Interviewer: The target is a DUF448 domain-containing protein from the Terrabacteria group, possibly just one domain of it.

Target sequence: MADRHLRARDGGRGWLVSTPESPGGGPAATRLPLRTCVGCRRRRPRPDLVRLVAGVAGAVILDIPARAPGRGAYLCRDSGVACLRAAQRRRSLSRSLRVRENDIDPETLGPQLRELAEEDSPSPP

Starting minibinder: QSERERLIRRIRRLLRRIERELQRRYGGESGLTRRLIREVAERAIRRVRRSSERAIRRRARQLDEDVDRILYYFVLEIRNKLIFRLRRRRRRQ

Modelled complex:
Amino acid sequence: MADRHLRARDGGRGWLVSTPESPGGGPAATRLPLRTCVGCRRRRPRPDLVRLVAGVAGAVILDIPARAPGRGAYLCRDSGVACLRAAQRRRSLSRSLRVRENDIDPETLGPQLRELAEEDSPSPP
Amino acid sequence: QSERERLIRRIRRLLRRIERELQRRYGGESGLTRRLIREVAERAIRRVRRSSERAIRRRARQLDEDVDRILYYFVLEIRNKLIFRLRRRRRRQ
Repeated sequence: MADRHLRARDGGRGWLVSTPESPGGGPAATRLPLRTCVGCRRRRPRPDLVRLVAGVAGAVILDIPARAPGRGAYLCRDSGVACLRAAQRRRSLSRSLRVRENDIDPETLGPQLRELAEEDSPSPP
Repeated sequence: QSERERLIRRIRRLLRRIERELQRRYGGESGLTRRLIREVAERAIRRVRRSSERAIRRRARQLDEDVDRILYYFVLEIRNKLIFRLRRRRRRQ
């Protein structure tokens, strides 16, 4: 909840407006754009993927709202840890984001990707 | 060099600004928030110190042209780490 209102005092707009809780998807008949997971190479609708970007210092971070400008890459949300490993073996994530492989920290990203996958799963009864 | 040092000072100013905003929102977690901001700052500064002169000039131009974008990237990284750490704490209770 509190993250929704974190923004720059200089009147910056929107860098905190899009929270992960914003309504997703359009009308039921609308086809969603496809993107390719850089790990498993399957094409998936964008809501099934999580976007990654390179930050100012080159650190690769999740862009959960998918609103950061610039170059992005995608991993499957439901298997993000496995797809991250595959992308690192292929060096496809570093190539896609034009960063060094050392800029990709699986110890930071893995737990975050695991958390995302768990949020999308229904709880067992 | 002076471009590198100027960039480091600007990054420190941005991160202090972000800290004030995050402390306002996550005041009950001020110690964790401060630690995560310090971790991000140290990594960012270390990377700038090791960057080529071309990379320094590119990063300085990006900051000059669109400071809101740069703030968004820092906030995104820190917020991800903060929320994840808070969620892990709750699951361990």

Designer: Every structure and change in binding here is a computational prediction, not an observation.

Interviewer: The first variant swaps binder alanine 55 to arginine and lysine 81 to glutamate. Ala55 has no steady target contact, and Lys81 grazes the target's Thr108 and Gln112. How does binding change?

Designer: It gets a large predicted boost, and this variant becomes the template, the design that new swaps build on. The pose shifts. Arg55 forms a salt bridge with target Asp103, despite the nearby positive Arg100, and Glu81 hydrogen-bonds to target Gln112. Either new polar contact could explain the gain.

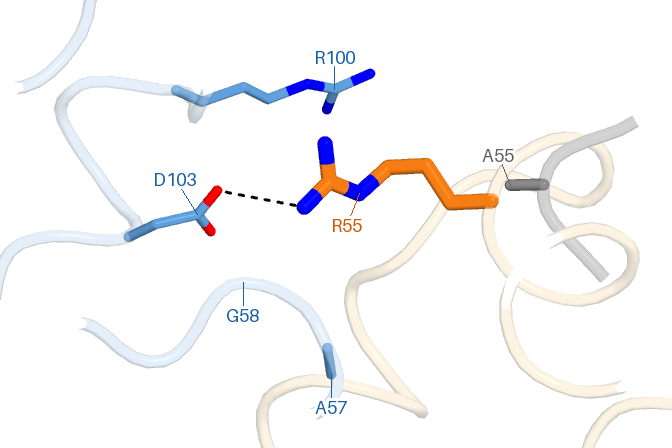
Alanine 55 to arginine near target Arg100 and Asp103, with the old side chain gray, the new one orange and target residues blue. In every panel, a dashed line is a polar contact in that particular model; the text follows the consensus of the predictions, so the two can differ.

Interviewer: Binder Tyr72 rests on the target's Ala68 and Pro69. Tyrosine 72 to phenylalanine: good idea or bad?

Designer: Bad here; predicted binding drops, so the template stays. The ring keeps the same partners without its hydroxyl, and the contacts don't explain the loss.

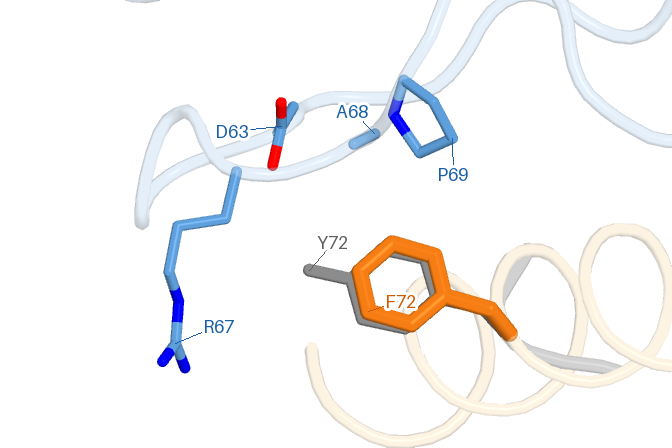
Tyrosine 72 to phenylalanine beside target Ala68 and Pro69.

Interviewer: Binder Arg88 lies against target Glu115, and Arg91 forms salt bridges with Glu115 and Glu118. Does swapping arginine 88 to phenylalanine and arginine 91 to glutamine lose affinity?

Designer: Yes, much of the predicted affinity is lost, and no reliable pose emerges. Together the swaps remove positive charge facing an acidic target helix, a plausible cause.

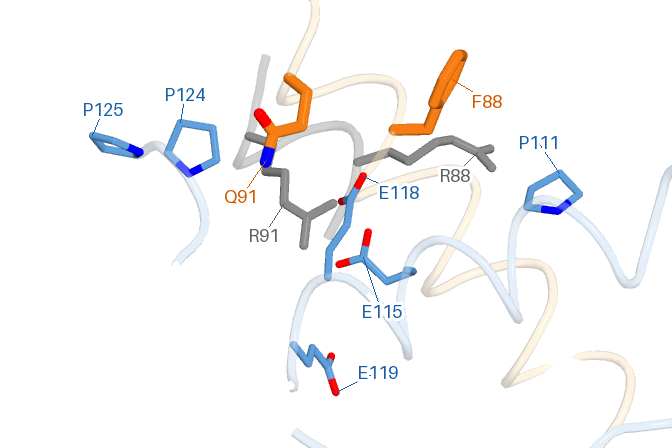
Arginine 88 to phenylalanine and arginine 91 to glutamine near target Glu115, Glu118 and Glu119.

Interviewer: Now arginine 43 to asparagine, tyrosine 73 to arginine, leucine 76 to isoleucine and glutamate 77 to aspartate. Arg43 brushes target Asp105 and Thr108. Tyr73 covers target Val53 and Gly55 and hydrogen-bonds to Pro69's backbone. Leu76 and Glu77 meet target Ile61, and Leu76 also meets Asp63. Is this a worse binder than the template?

Designer: Yes, it is predicted to bind far worse, with no dependable placement. Putting a charge where a ring covers a largely nonpolar strand surface looks costly, but any of the swaps could contribute.

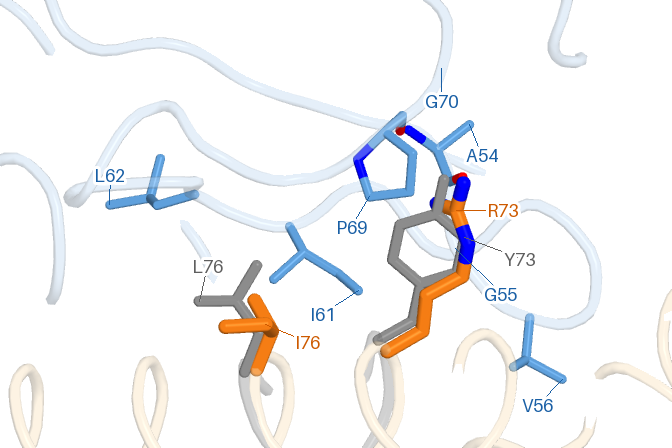
Tyrosine 73 to arginine and leucine 76 to isoleucine, overlaid on the earlier pose near target Gly55, Ile61 and Pro69.

Interviewer: Take glutamate 77 to lysine, asparagine 80 to valine, glutamate 81 to aspartate and phenylalanine 84 to aspartate. On the target, Glu77 touches Ile61, Asn80 hydrogen-bonds to Leu62's backbone, Glu81 bonds to Gln112, and Phe84 contacts Ile64, Gln112 and Glu115. What would you expect?

Designer: Probably much weaker binding; the model finds no convincing complex. Valine's side chain cannot make asparagine's hydrogen bond, and Asp84 would bring negative charge toward target Glu115. Both are suspects, neither isolated.

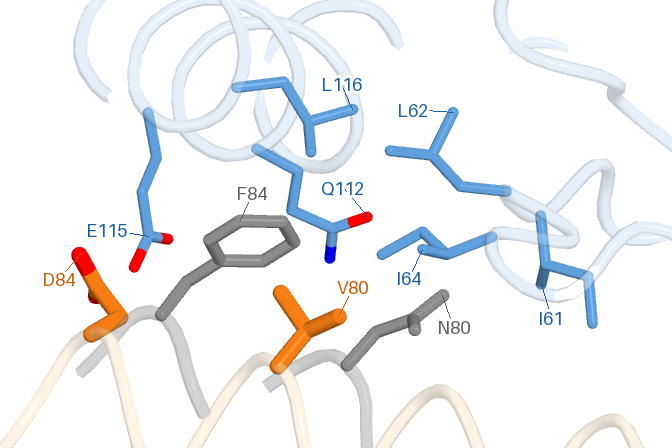
Asparagine 80 to valine and phenylalanine 84 to aspartate near target Leu62, Ile64 and Glu115.

Interviewer: Binder Val48 skims target Ala57, and Arg87 makes a salt bridge with target Glu119. If valine 48 to methionine and arginine 87 to tyrosine were the only differences, would binding stay the same?

Designer: No, it would fall sharply in the prediction, leaving the pose uncertain. Tyrosine cannot supply that salt bridge, though the longer methionine may also interfere.

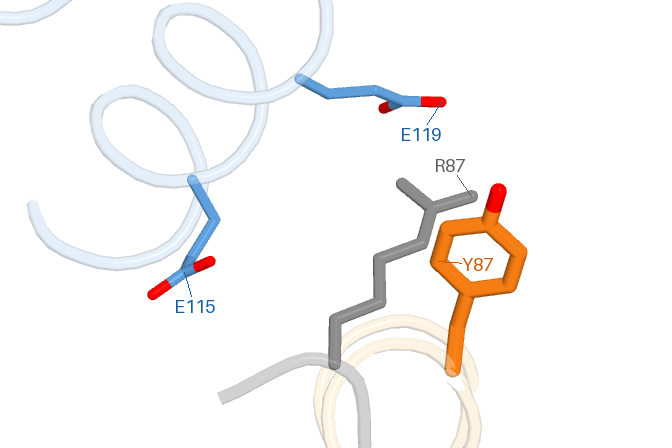
Arginine 87 to tyrosine, overlaid on the earlier pose beside target Glu115 and Glu119.

Interviewer: Arg35, in the binder's second helix, has no steady target contact. What does arginine 35 to glutamate do?

Designer: It badly erodes predicted binding, and no trustworthy pose remains. Direct contacts don't explain this. The charge reversal might disturb the binder's fold or weaken its longer-range attraction to the target's acidic patches.

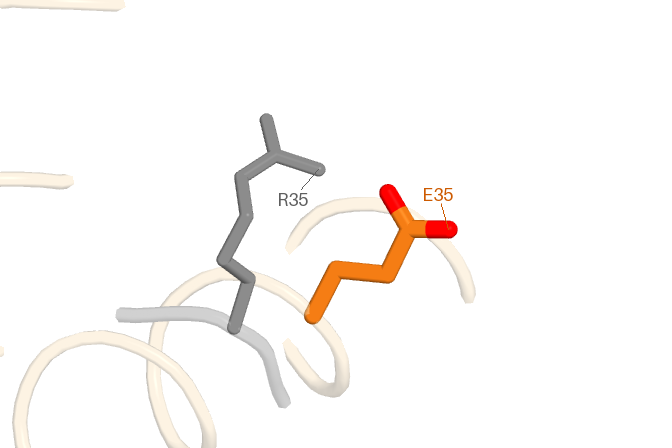
Arginine 35 to glutamate, with no target residue close enough to draw.

Interviewer: Binder Glu81 bonds to target Gln112, and Arg87 pairs with target Glu119. Glutamate 81 to glutamine with arginine 87 to leucine: good or bad?

Designer: Bad; predicted binding plunges, and the binder finds no clear position. Glutamine can still hydrogen-bond, while leucine cannot pair with a charge. That makes losing Arg87 the likelier cause, though again it isn't swapped alone.

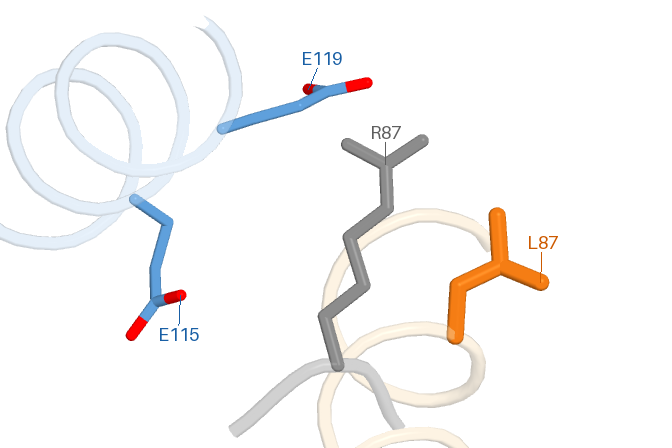
Arginine 87 to leucine, overlaid on the earlier pose beside target Glu115 and Glu119.

Interviewer: Binder Ile70 presses against target Val56. Does the isoleucine 70 to alanine variant lose affinity?

Designer: No, it gains predicted affinity and becomes the template. Ala70 only grazes Val56, but binder Tyr73 now also reaches target Ile61 and Ala68. Binder Arg55 loses its bridge to target Asp103 and leans on Arg100. The smaller side chain may let the binder's fourth helix settle more snugly.

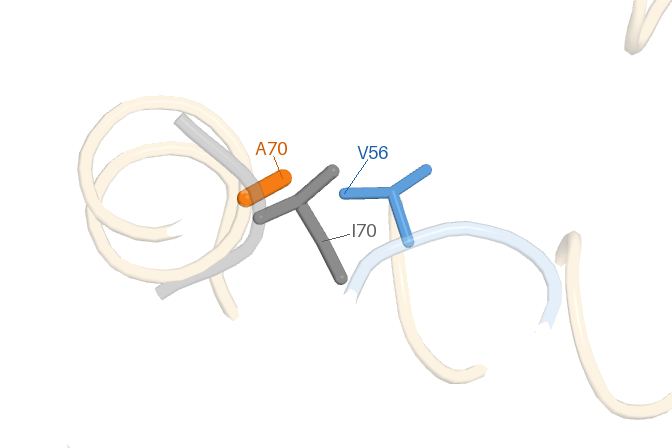
Isoleucine 70 to alanine beside target Val56, with the old binder overlaid on the new pose.

Interviewer: Binder Leu71 has no steady target contact, while Asn80 bonds to target Leu62's backbone. Is binding worse after leucine 71 to aspartate and asparagine 80 to tyrosine?

Designer: Yes, far worse by prediction, without a credible pose. Tyrosine is probably too bulky to reproduce the backbone bond, and aspartate may destabilize the binder's helix.

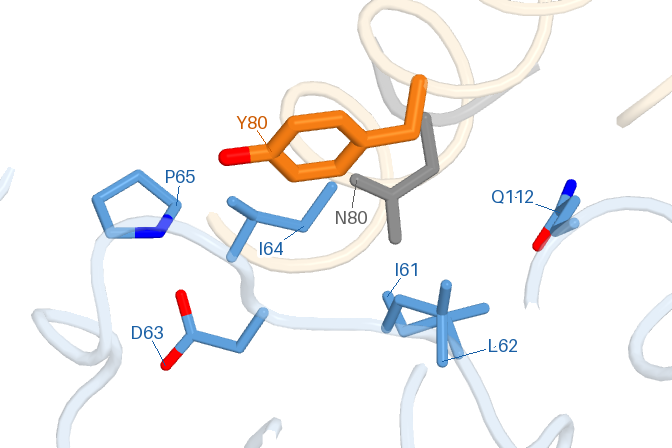
Asparagine 80 to tyrosine near target Leu62, Ile64 and Gln112.

Interviewer: Consider tyrosine 26 to isoleucine, glycine 27 to proline, tyrosine 72 to phenylalanine and phenylalanine 84 to valine. The first two sit in a binder loop without steady target contact. Tyr72 touches target Ala68, and Phe84 touches target Pro111 and Glu115. What do you expect?

Designer: Stronger predicted binding, and this becomes the template. Phe72 meets target Ala68 and Pro69, Val84 meets Pro111 and Gln112, and binder Arg50 gains a salt bridge with target Asp103. The loop still makes no steady contact. Since Phe72 alone hurts an earlier template, the gain may come from the smaller Val84, a stiffer loop or the combination.

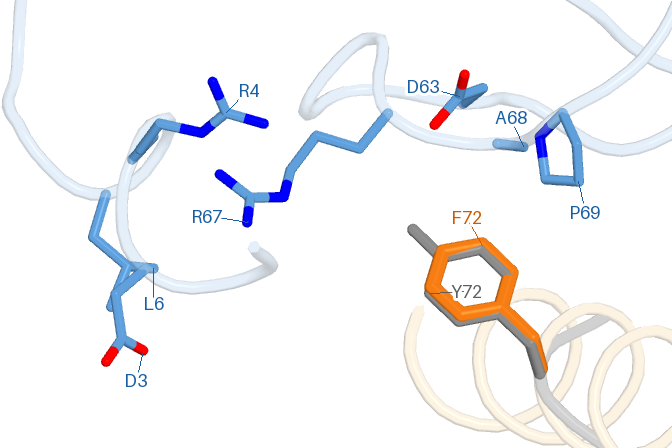
Tyrosine 72 to phenylalanine near target Arg67, Ala68 and Pro69.

Interviewer: Next, isoleucine 11 to asparagine, leucine 76 to arginine, glutamate 77 to glutamine and glutamate 81 to aspartate. On the target, Ile11 contacts Val56, Leu76 contacts Ile61 and Asp63, Glu77 contacts Ile61, and Glu81 now just brushes Thr108 and Gln112. Would binding hold?

Designer: No, the model predicts a steep decrease and cannot place the binder reliably. Polar replacements at 11 and 76 plausibly spoil the hydrophobic contact with target Val56 and Ile61, though the effects can't be separated.

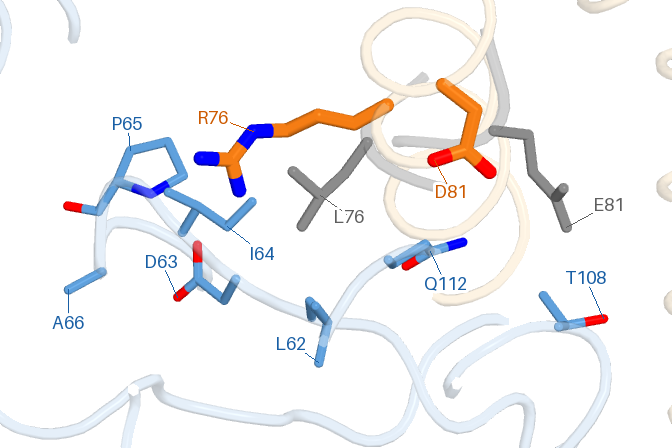
Leucine 76 to arginine and glutamate 81 to aspartate, overlaid on the earlier pose near target Asp63, Thr108 and Gln112.

Interviewer: Binder Tyr73 covers target Val53, Gly55, Val56 and Pro69, bonding to Pro69's backbone. Arg88 grazes target Pro111. How do tyrosine 73 to tryptophan and arginine 88 to leucine change binding?

Designer: They erode it heavily in the prediction. Trp73 extends to target Ile61 and Ala68 but loses the hydrogen bond, while Leu88 lies against target Glu115. Binder Arg47 also loses its bond to target Val56's backbone. Broader packing apparently doesn't make up for the lost bonds or charge.

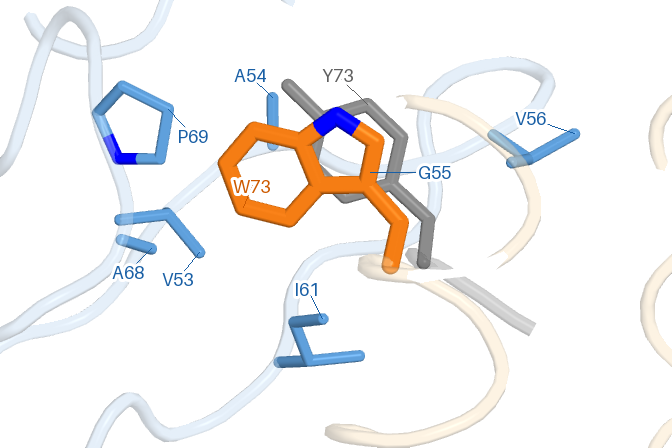
Tyrosine 73 to tryptophan among target Val53, Val56, Ile61 and Pro69.

Interviewer: Binder Arg79 has no steady target contact. Arginine 79 to lysine: good or bad?

Designer: Neither, really. Predicted binding holds steady, and the template stays. Lysine makes no steady contact either and keeps the charge, which probably explains the tolerance.

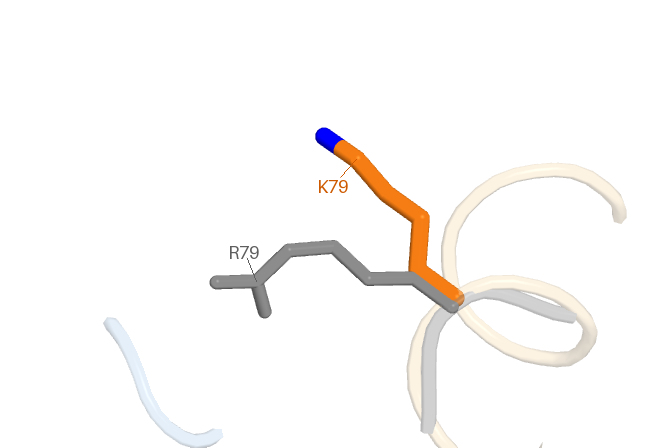
Arginine 79 to lysine, with no target residue close enough to draw.

Interviewer: Binder Arg91 forms a salt bridge with target Glu115. Does arginine 91 to alanine lose affinity?

Designer: No, predicted affinity is about the same, and the template is unchanged. The bridge disappears, while binder Val84 picks up contact with Glu115. This bridge seems dispensable, which shifts suspicion for the earlier loss with Gln91 toward its companion, Phe88.

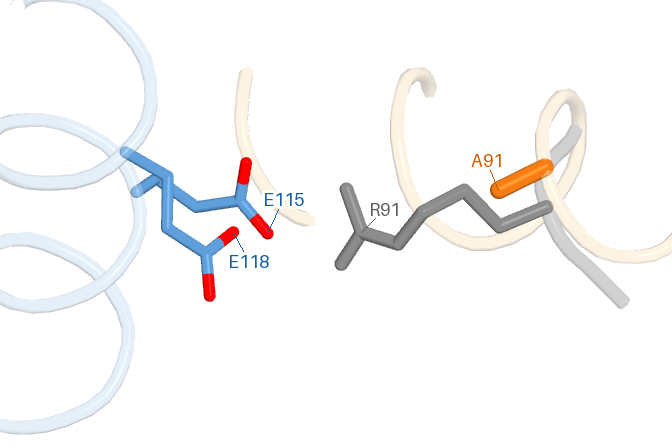
Arginine 91 to alanine near target Glu115 and Glu118.

Interviewer: Binder Arg43 only skims target Asp105 and Thr108. Is this a worse binder after arginine 43 to glutamate?

Designer: Yes, it is predicted to bind much worse. Glu43 makes no steady contact and the pose shifts. Binder Ile11 leaves target Val56, and Arg47 loses its bonds to the backbone of target Val56 and Ala57. Trading attraction for repulsion near Asp105 may push the binder out of position.

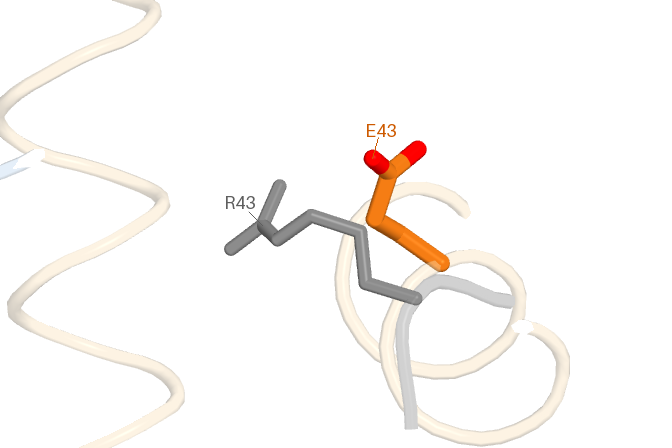
Arginine 43 to glutamate, with the old binder overlaid on the new pose and no target residue close enough to draw.

Interviewer: Now isoleucine 11 to phenylalanine, arginine 43 to leucine, arginine 50 to lysine and glutamate 81 to glutamine. Ile11 touches target Val56, and Arg43 and Glu81 brush the target near Thr108. Arg50 hydrogen-bonds with target Arg100 and Asn102 and pairs with Asp103. Your expectation?

Designer: Probably weaker binding. Phe11 adds contact with target Ala57, and Leu43 and Gln81 remain marginal. But Lys50 makes no steady contact, and binder Arg47 loses its bonds to target Val56 and Ala57. Lysine may lack the reach and branched tip needed here, though losing Arg43's charge could matter too.

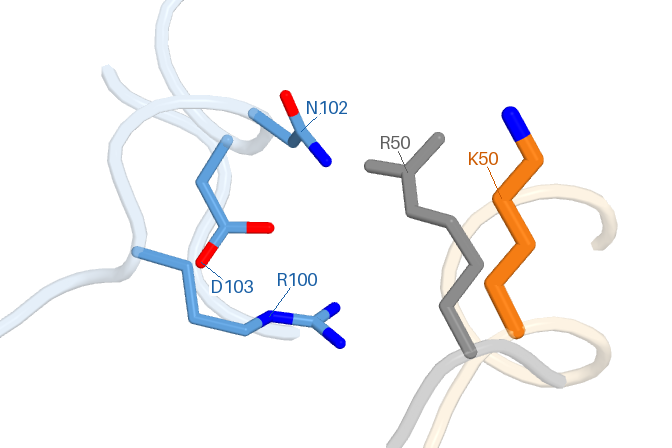
Arginine 50 to lysine near target Arg100, Asn102 and Asp103.

Interviewer: Suppose arginine 50 to lysine comes with alanine 70 to aspartate, glutamate 81 to tyrosine and arginine 88 to phenylalanine. Arg50 has those same partners, while the others lightly touch target Val56, Thr108 and Gln112, and Pro111, respectively. Would binding stay the same?

Designer: No, predicted binding would decrease greatly. The pose shifts, Lys50 and Phe88 have no steady contact, and binder Arg47 loses the same bonds. Tyr81 meets target Thr108, and Asp70 puts a charge against the nonpolar target Val56. Several swaps probably share the blame.

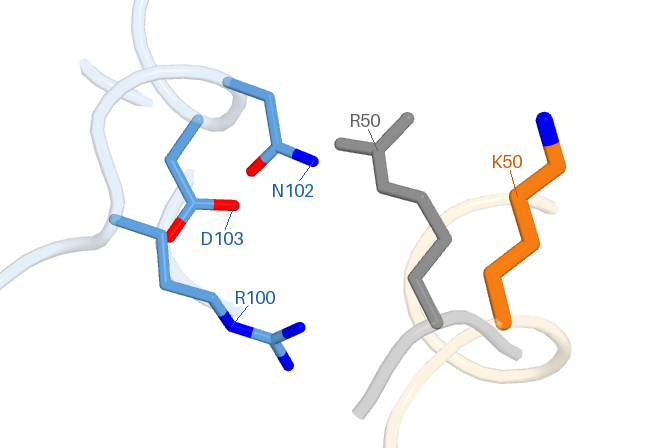
Arginine 50 to lysine beside target Arg100, Asn102 and Asp103.

Interviewer: Which design comes out best overall?

Designer: The template carrying Ile26, Pro27, Arg55, Ala70, Phe72, Glu81 and Val84. It is predicted to bind far better than the start, with a confidently modelled interface.

Final sequence: QSERERLIRRIRRLLRRIERELQRRIPGESGLTRRLIREVAERAIRRVRRSSERRIRRRARQLDEDVDRALFYFVLEIRNELIVRLRRRRRRQ

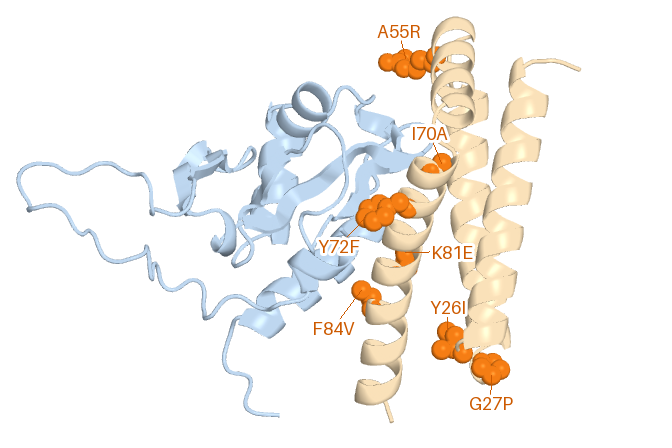
The whole final complex, with the target pale blue, the binder pale orange and side chains that differ from the start as orange spheres.

Interviewer: What does this target want from a binder?

Designer: The predictions favor a helix laid across the target's Val53, Val56 and Ile61, with hydrophobic binder residues at 11, 74 and 76 and a small one at 70. They favor tyrosine at 73 and asparagine at 80, bonding to the backbone of target Pro69 and Leu62. An aromatic at 72 covers target Ala68 and Pro69, and valine suffices at 84.

Around that core, they favor binder arginines: 47 and 50 for backbone bonds and contact with target Asp103, 43 near Asp105, and 87 facing Glu115 and Glu119. Arg55 and Glu81 help as a pair. Arg88 looks worth keeping, whereas Arg91 is optional. Much of this rests on contacts and combined swaps, so individual roles remain inferences.

The predictions disfavor glutamate at 35 or 43, new charges against the nonpolar patch, and giving up backbone hydrogen bonds for bulk.